Side-chain replacements in a nanobody modelled against a polyketide cyclase family protein

The target was a protein of the polyketide cyclase / dehydrase and lipid transport family.

Target sequence: MKDSRIDVVDETFVDAPPAVIRERVGDEAWAQQVWPHVRREVVRDRGVKGIRWAVTGQVSGEMEVWIEPWWDGAIVHHYLRGHRQPGAPRDVATRHTLRWKRAVHGLKDGLEGNSL

Starting nanobody, numbered sequentially along its chain: QVKLEESGGGLVQAGGSLRLSCAASGSISSISIMGWFRQAPGKEREFVADIDFIERSTYYADSVKGRFTIYRDNYKNTVYLQMNSLKPEDTAVYYCNAFDDKTVENYWGQGTQVTVSS

Structure prediction before any mutation:
Amino acid sequence: MKDSRIDVVDETFVDAPPAVIRERVGDEAWAQQVWPHVRREVVRDRGVKGIRWAVTGQVSGEMEVWIEPWWDGAIVHHYLRGHRQPGAPRDVATRHTLRWKRAVHGLKDGLEGNSL
Amino acid sequence: QVKLEESGGGLVQAGGSLRLSCAASGSISSISIMGWFRQAPGKEREFVADIDFIERSTYYADSVKGRFTIYRDNYKNTVYLQMNSLKPEDTAVYYCNAFDDKTVENYWGQGTQVTVSS
């Protein structure tokens, strides 16, 4: 039971307006770099507050990006909770975290650099 | 610190092929993913393909599946993008990306122009 449970949590500050972050996170091309290992179905679009999905594929469960306004930018929260599916790599949570960190830090670099 | 050097871009007729190369050097022991993004004029930079060094898996954007192949040369820390059946809509500057999962930093190459004429 515990060997299949997935619980990924991350929080990254991005110095950009929440609406700009939301637009980028909602872009399908951006999502393809982040989550190629799961199929996503939007369960709730919360506008500038973020998006919640049901996911299937290597992991079955729930996934969220929540954009919390903070100072002059936002804390971008990311959660993936569910179960690793048969045939999925045992390190799927680590791979998910790796891809998320690359994507969100790439987003951070682009948005903060472009706001000269 | 990581340096990425791209090569292989150019002008090609529709239906043609090109191979892009990206060589990584410097402090590369923590690089866990390398890949390619592209940016066409007036558009945002978009994902093309990447390779996960730990899992040895490859992923592709839907727009390039079946036409592009990413692979690596482990001995030279070089990643290649073989681009076949090129279309005018593949015209873009192609950027190599590498991610260091220890420092949590993205590295980008300078970009190489690919132009596909009809």

All structures and outcomes described here were computed predictions, with no binding measurements behind them.

The first candidate changed asparagine 97 to tyrosine and phenylalanine 99 to tryptophan in the binder's CDR3, and predicted affinity fell sharply. Asn97 had only grazed target Arg102, while Phe99 had rested against target Leu98, Lys101 and Arg102. The variant could not be placed reliably. The larger rings may have crowded the site, but their effects were not separated.

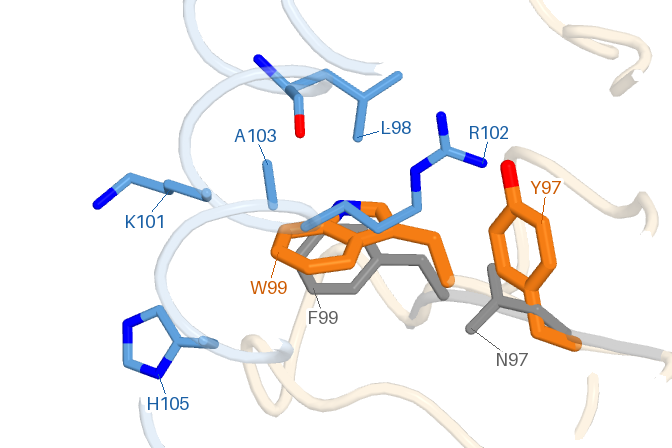
Tyr97 and Trp99 overlaid on the earlier pose near target Leu98, Lys101 and Arg102, with old side chains gray, new ones orange and target residues blue. Throughout, dashed lines are the polar contacts of just the one model drawn; the description keeps to bonds found in a majority of the models.

A candidate pairing phenylalanine 99 to tryptophan with asparagine 106 to tyrosine came out far behind the starting design in predicted affinity. Asn106, in CDR3, had formed a hydrogen bond to the backbone of target Arg102, which a bulky ring would probably struggle to reproduce. No dependable model emerged to show which replacement mattered more.

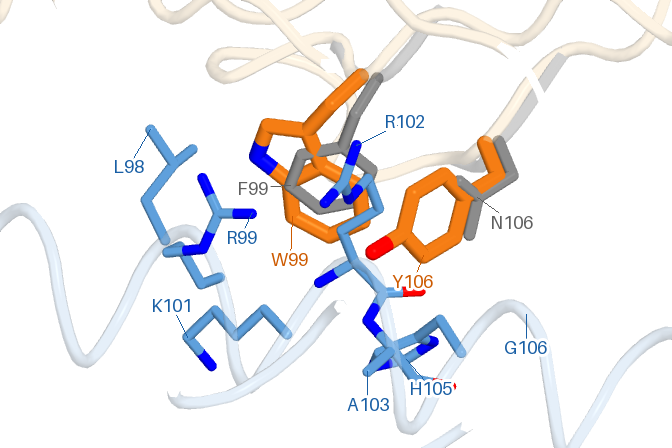
Trp99 and Tyr106 overlaid on the earlier pose near target Leu98, Arg102 and His105.

Changing serine 32 to tyrosine in CDR1 and aspartate 50 to glutamine in CDR2 gave a binder expected to be much looser. Ser32 had touched target Leu98, and Asp50 had formed salt bridges with target Arg99 and Arg102. The new binding mode was uncertain. Either the added bulk or the loss of negative charge beside the arginines could have been responsible.

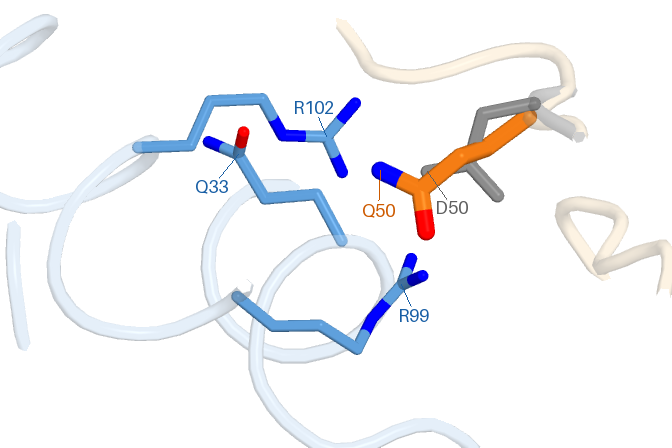
Gln50 overlaid on the earlier pose near target Gln33, Arg99 and Arg102.

With valine 104 changed to leucine, predicted affinity went down. This CDR3 valine had lain against Lys101 and His105 on a target helix. Leucine kept the hydrophobic character and added reach, but the candidate had no trustworthy pose, so the contacts did not explain the decline.

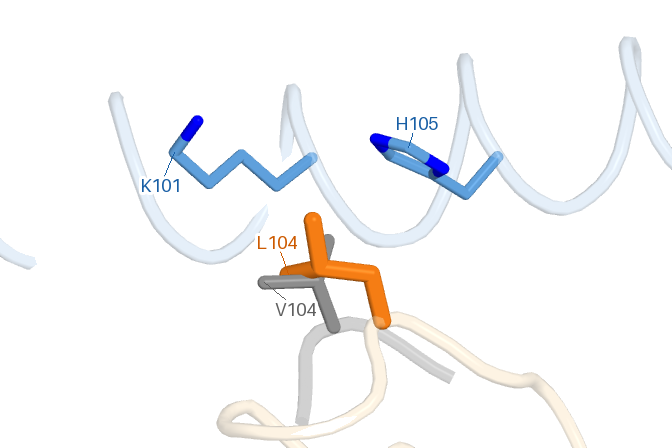
Valine 104 to leucine, beside target Lys101 and His105.

The valine 104 to arginine candidate finished far behind the starting design in computed affinity. Its placement was unresolved, but a positive side chain where valine had met target Lys101 and His105 would plausibly have been repelled by the lysine.

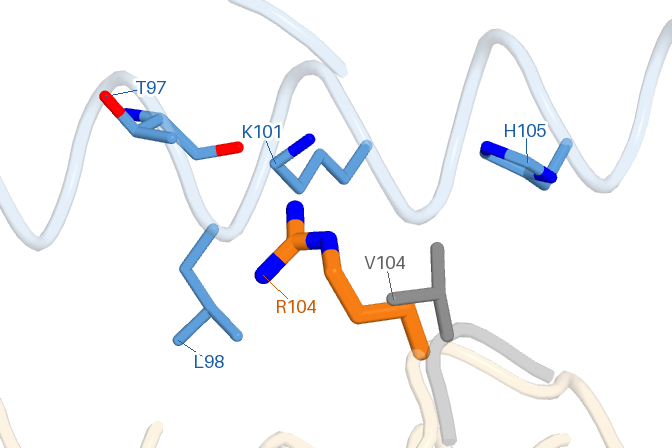
Arg104 overlaid on the earlier pose near target Lys101 and His105.

Replacement of phenylalanine 99 with leucine was predicted to loosen binding greatly, and it left no convincing pose. The ring had covered target Leu98, Lys101 and Arg102, and lysine and arginine offer hydrocarbon stems for packing despite their charged tips. The result suggested that a smaller, branched hydrophobe could not substitute for a broad aromatic face.

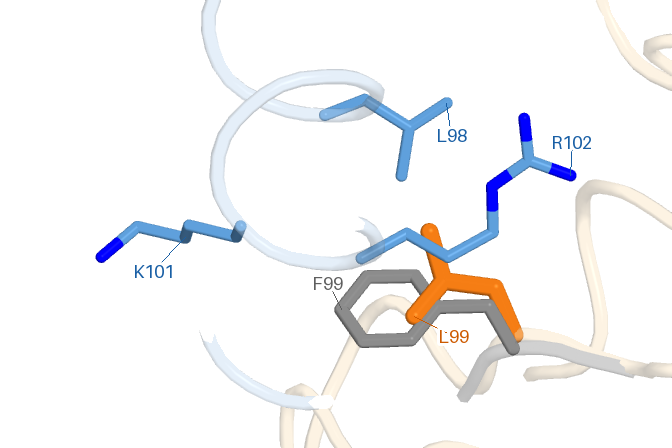
Leu99 overlaid on the earlier pose near target Leu98, Lys101 and Arg102.

When isoleucine 33 was changed to leucine in CDR1, predicted affinity rose. Ile33 had contacted target Leu98 and Arg102, and Leu33 reached target Arg99 as well. Moving the branch point outward probably improved the fit to the helix. Elsewhere, binder Arg45 gained contact with target Leu116, binder Tyr59 met target His37, and binder Ser57 formed a hydrogen bond to target Arg95. This became the best design so far and the basis for further replacements.

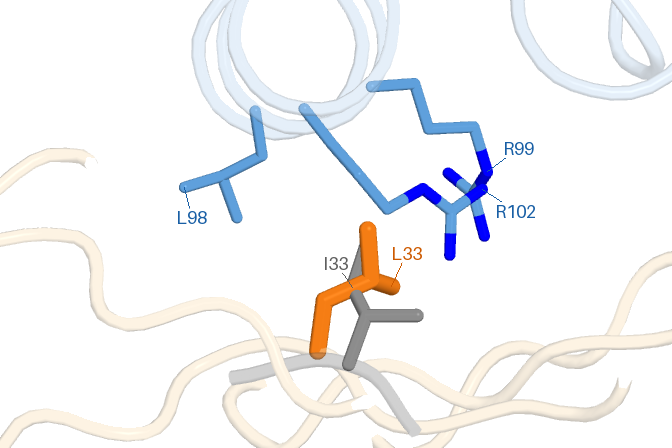
Isoleucine 33 to leucine, beside target Leu98, Arg99 and Arg102.

A candidate with glutamate 55 changed to glycine and phenylalanine 99 to tyrosine trailed the Leu33 design by a wide margin in predicted affinity. Glu55, in CDR2, had formed a salt bridge with target Arg95 while touching the like-charged target Asp91. Glycine removed that side chain, and tyrosine added a polar group to the ring facing the helix. Without a reliable pose, their contributions remained unclear.

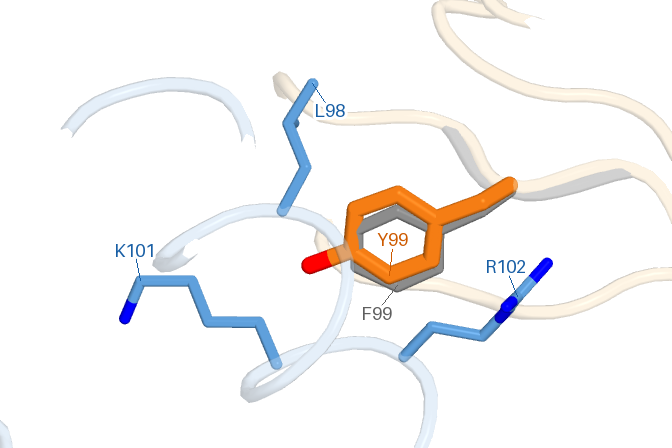
Tyr99 overlaid on the earlier pose near target Leu98, Lys101 and Arg102.

Changing aspartate 52 to tyrosine and glutamate 55 to lysine gave much weaker modelled binding. Both CDR2 carboxylates had paired with target Arg95. The candidate found no well-defined position, perhaps because it removed those negative charges and offered the arginine a positive neighbour instead.

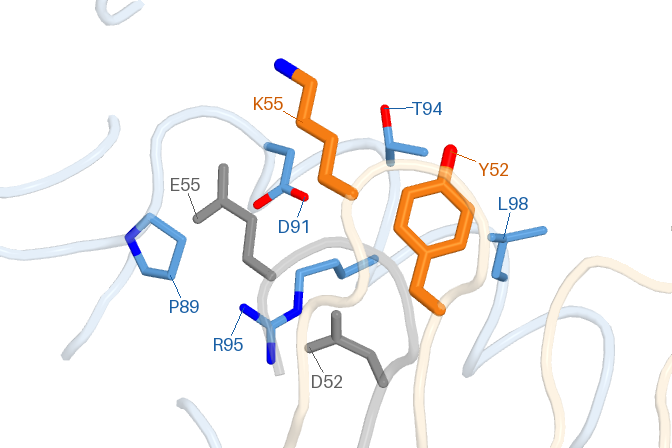
Aspartate 52 to tyrosine and glutamate 55 to lysine, near target Asp91 and Arg95.

With aspartate 50 changed to leucine and aspartate 52 to alanine, predicted affinity dropped steeply. These aspartates had formed salt bridges across target Arg95, Arg99 and Arg102. The complex could no longer be modelled with confidence, consistent with nonpolar side chains leaving that positive patch uncompensated.

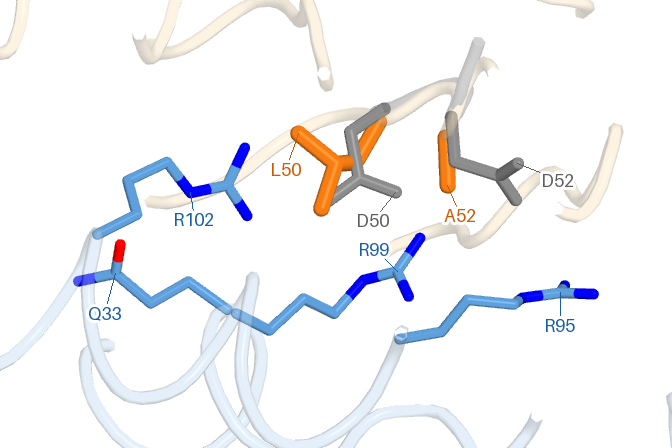
Leu50 and Ala52 overlaid on the earlier pose near target Arg95, Arg99 and Arg102.

Phenylalanine 99 to tyrosine, made alone, came out far behind the best design so far in predicted affinity. Tyr99 still lay against target Leu98, Lys101 and Arg102, so its contacts did not account for the loss. One possibility was that the added hydroxyl was partly buried without a good hydrogen-bonding partner.

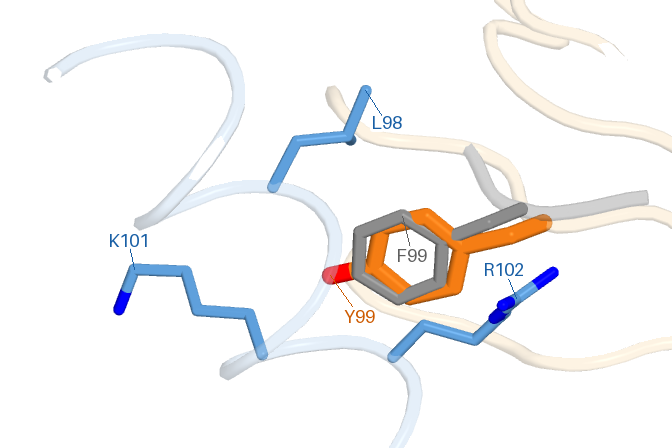
Phenylalanine 99 to tyrosine, beside target Leu98, Lys101 and Arg102.

The aspartate 101 to isoleucine candidate was expected to bind far more loosely. Old and new CDR3 side chains both touched target Leu98. However, binder Arg45 and Trp108 lost contact with target Leu116, and binder Asp62 lost its backbone hydrogen bond to target Gln32. These distant losses suggested a shift in how the whole nanobody sat.

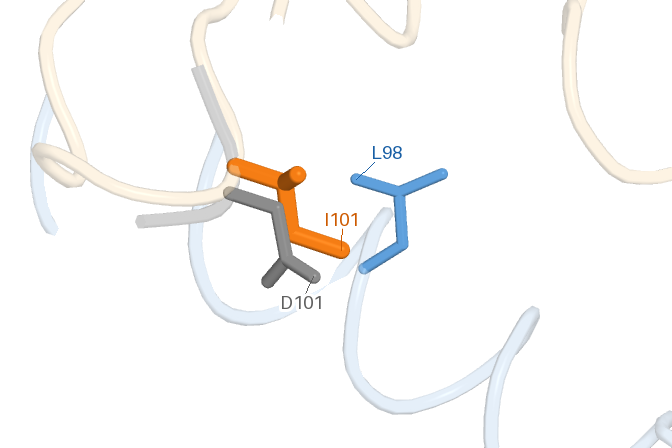
Aspartate 101 to isoleucine, beside target Leu98.

When tyrosine 59 was changed to arginine and phenylalanine 99 to glutamate, computed affinity fell heavily. Tyr59, in CDR2, had nestled against target Pro36, His37 and Arg99, with hydrogen bonds to target Gln58 and Arg95. No credible pose remained. Both replacements traded aromatic packing for charge, and Arg59 may also have been repelled by the target's arginines.

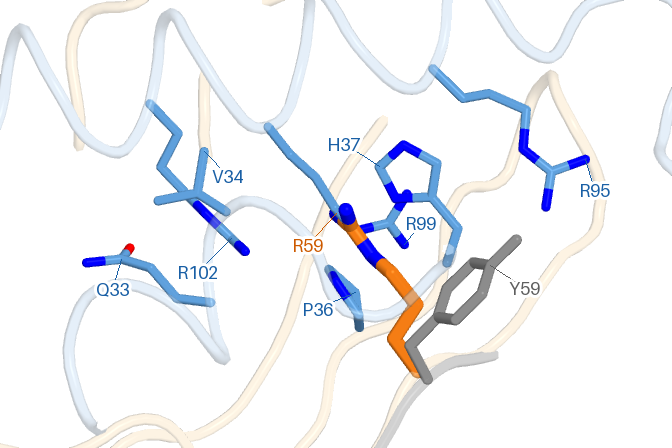
Arg59 overlaid on the earlier pose near target Pro36, His37, Arg95 and Arg99.

The candidate combining aspartate 50 to tyrosine with tyrosine 59 to aspartate fell far short of the best design so far in predicted affinity. The swap preserved net charge but removed the carboxylate serving target Arg99 and Arg102 and the ring beside target Pro36. Its pose was uncertain, though the outcome suggested that the placement of these groups mattered.

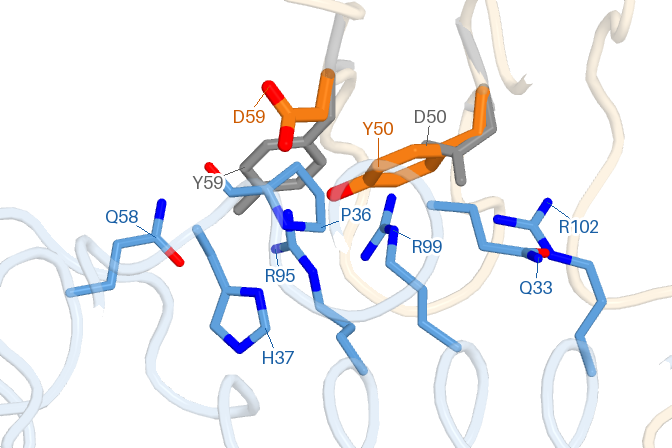
Tyr50 and Asp59 overlaid on the earlier pose near target Pro36, Arg99 and Arg102.

Changing glutamate 55 to aspartate and valine 104 to leucine gave a binder predicted to be tighter. Asp55 rested against target Arg95 without the former salt bridge and remained near target Asp91. Leu104 touched target Lys101 and His105, whereas Val104 in the Leu33 design had reached only the histidine. Binder Ser57 lost its hydrogen bond to target Arg95, and binder Asp101 its contact with target Leu98. Broader packing might have helped, but Leu104 alone had fared worse in the starting design, so neither replacement could take sole credit. Both were carried forward.

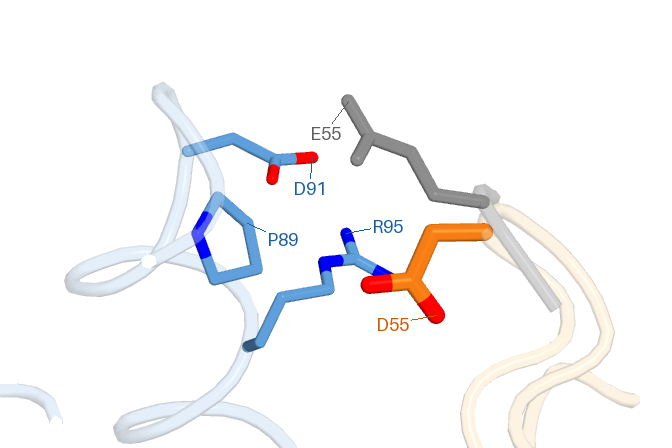
Glutamate 55 to aspartate, near target Pro89, Asp91 and Arg95.

With isoleucine 54 changed to phenylalanine, predicted affinity held about steady. Ile54, in CDR2, had leaned on target Arg95, while Phe54 merely brushed target Asp91, suggesting that this packing contributed little. The replacement was not kept.

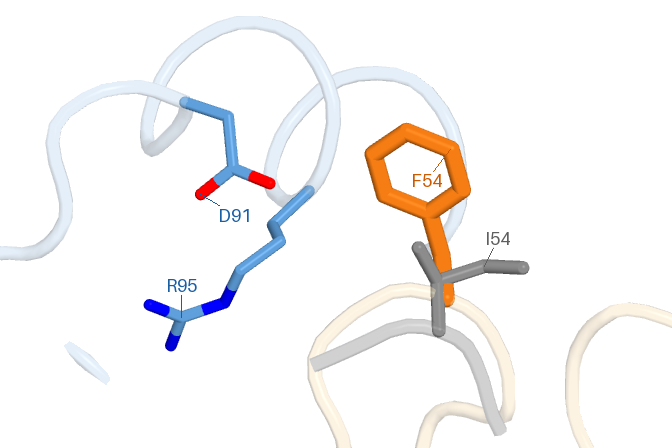
Isoleucine 54 to phenylalanine, near target Asp91 and Arg95.

A candidate changing isoleucine 31 to leucine in CDR1 and aspartate 100 to asparagine in CDR3 came out ahead of the best design so far in predicted affinity. Neither position touched the target consistently before or after, so contacts did not explain the gain, although an effect on loop shape was possible. Both replacements were kept.

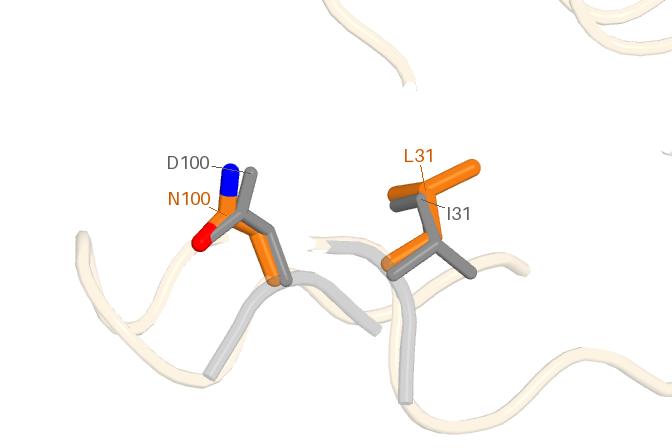
Isoleucine 31 to leucine and aspartate 100 to asparagine, with no target residue close enough to be drawn.

The best design overall carried Leu31, Leu33, Asp55, Asn100 and Leu104. Its interface was modelled with confidence, and its predicted binding was far better than that of the starting nanobody.

Final sequence: QVKLEESGGGLVQAGGSLRLSCAASGSISSLSLMGWFRQAPGKEREFVADIDFIDRSTYYADSVKGRFTIYRDNYKNTVYLQMNSLKPEDTAVYYCNAFNDKTLENYWGQGTQVTVSS

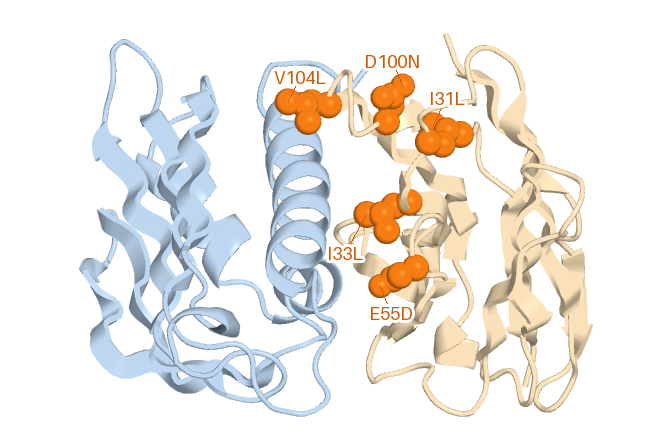
The final complex, with the target pale blue, the binder pale orange and the side chains that differ from the start as orange spheres.

The predictions favored a binder that met the target's basic helix with well-placed acids and closely fitted hydrophobic groups. Binder Asp50 paired with target Arg99 and Arg102, and binder Asp52 with target Arg95. Leucine was preferred to isoleucine at binder position 33, and phenylalanine to every alternative tried at 99, both lying against target Leu98 and Arg102. Binder Leu104, beside target Lys101 and His105, was favored in the company of binder Leu33 and Asp55.

Around this core, the favored design kept the ring of Tyr59 against target Pro36 and Arg99, the small Ser32 against target Leu98, and the amide of Asn106 bonded to the backbone of target Arg102. Its framework, which was not varied, set Phe37, Phe47 and Asp62 against the patch formed by target Gln32 and Gln33, and paired Glu44 with target Arg24.

In the binder, the predictions disfavored replacing Phe99, or introducing arginine at 104 or isoleucine at 101. Every candidate that removed Asp50, Asp52 or Tyr59 also fared much worse, although each carried a second replacement. The predicted gains all came from conservative replacements that preserved the central salt bridges and aromatic rings.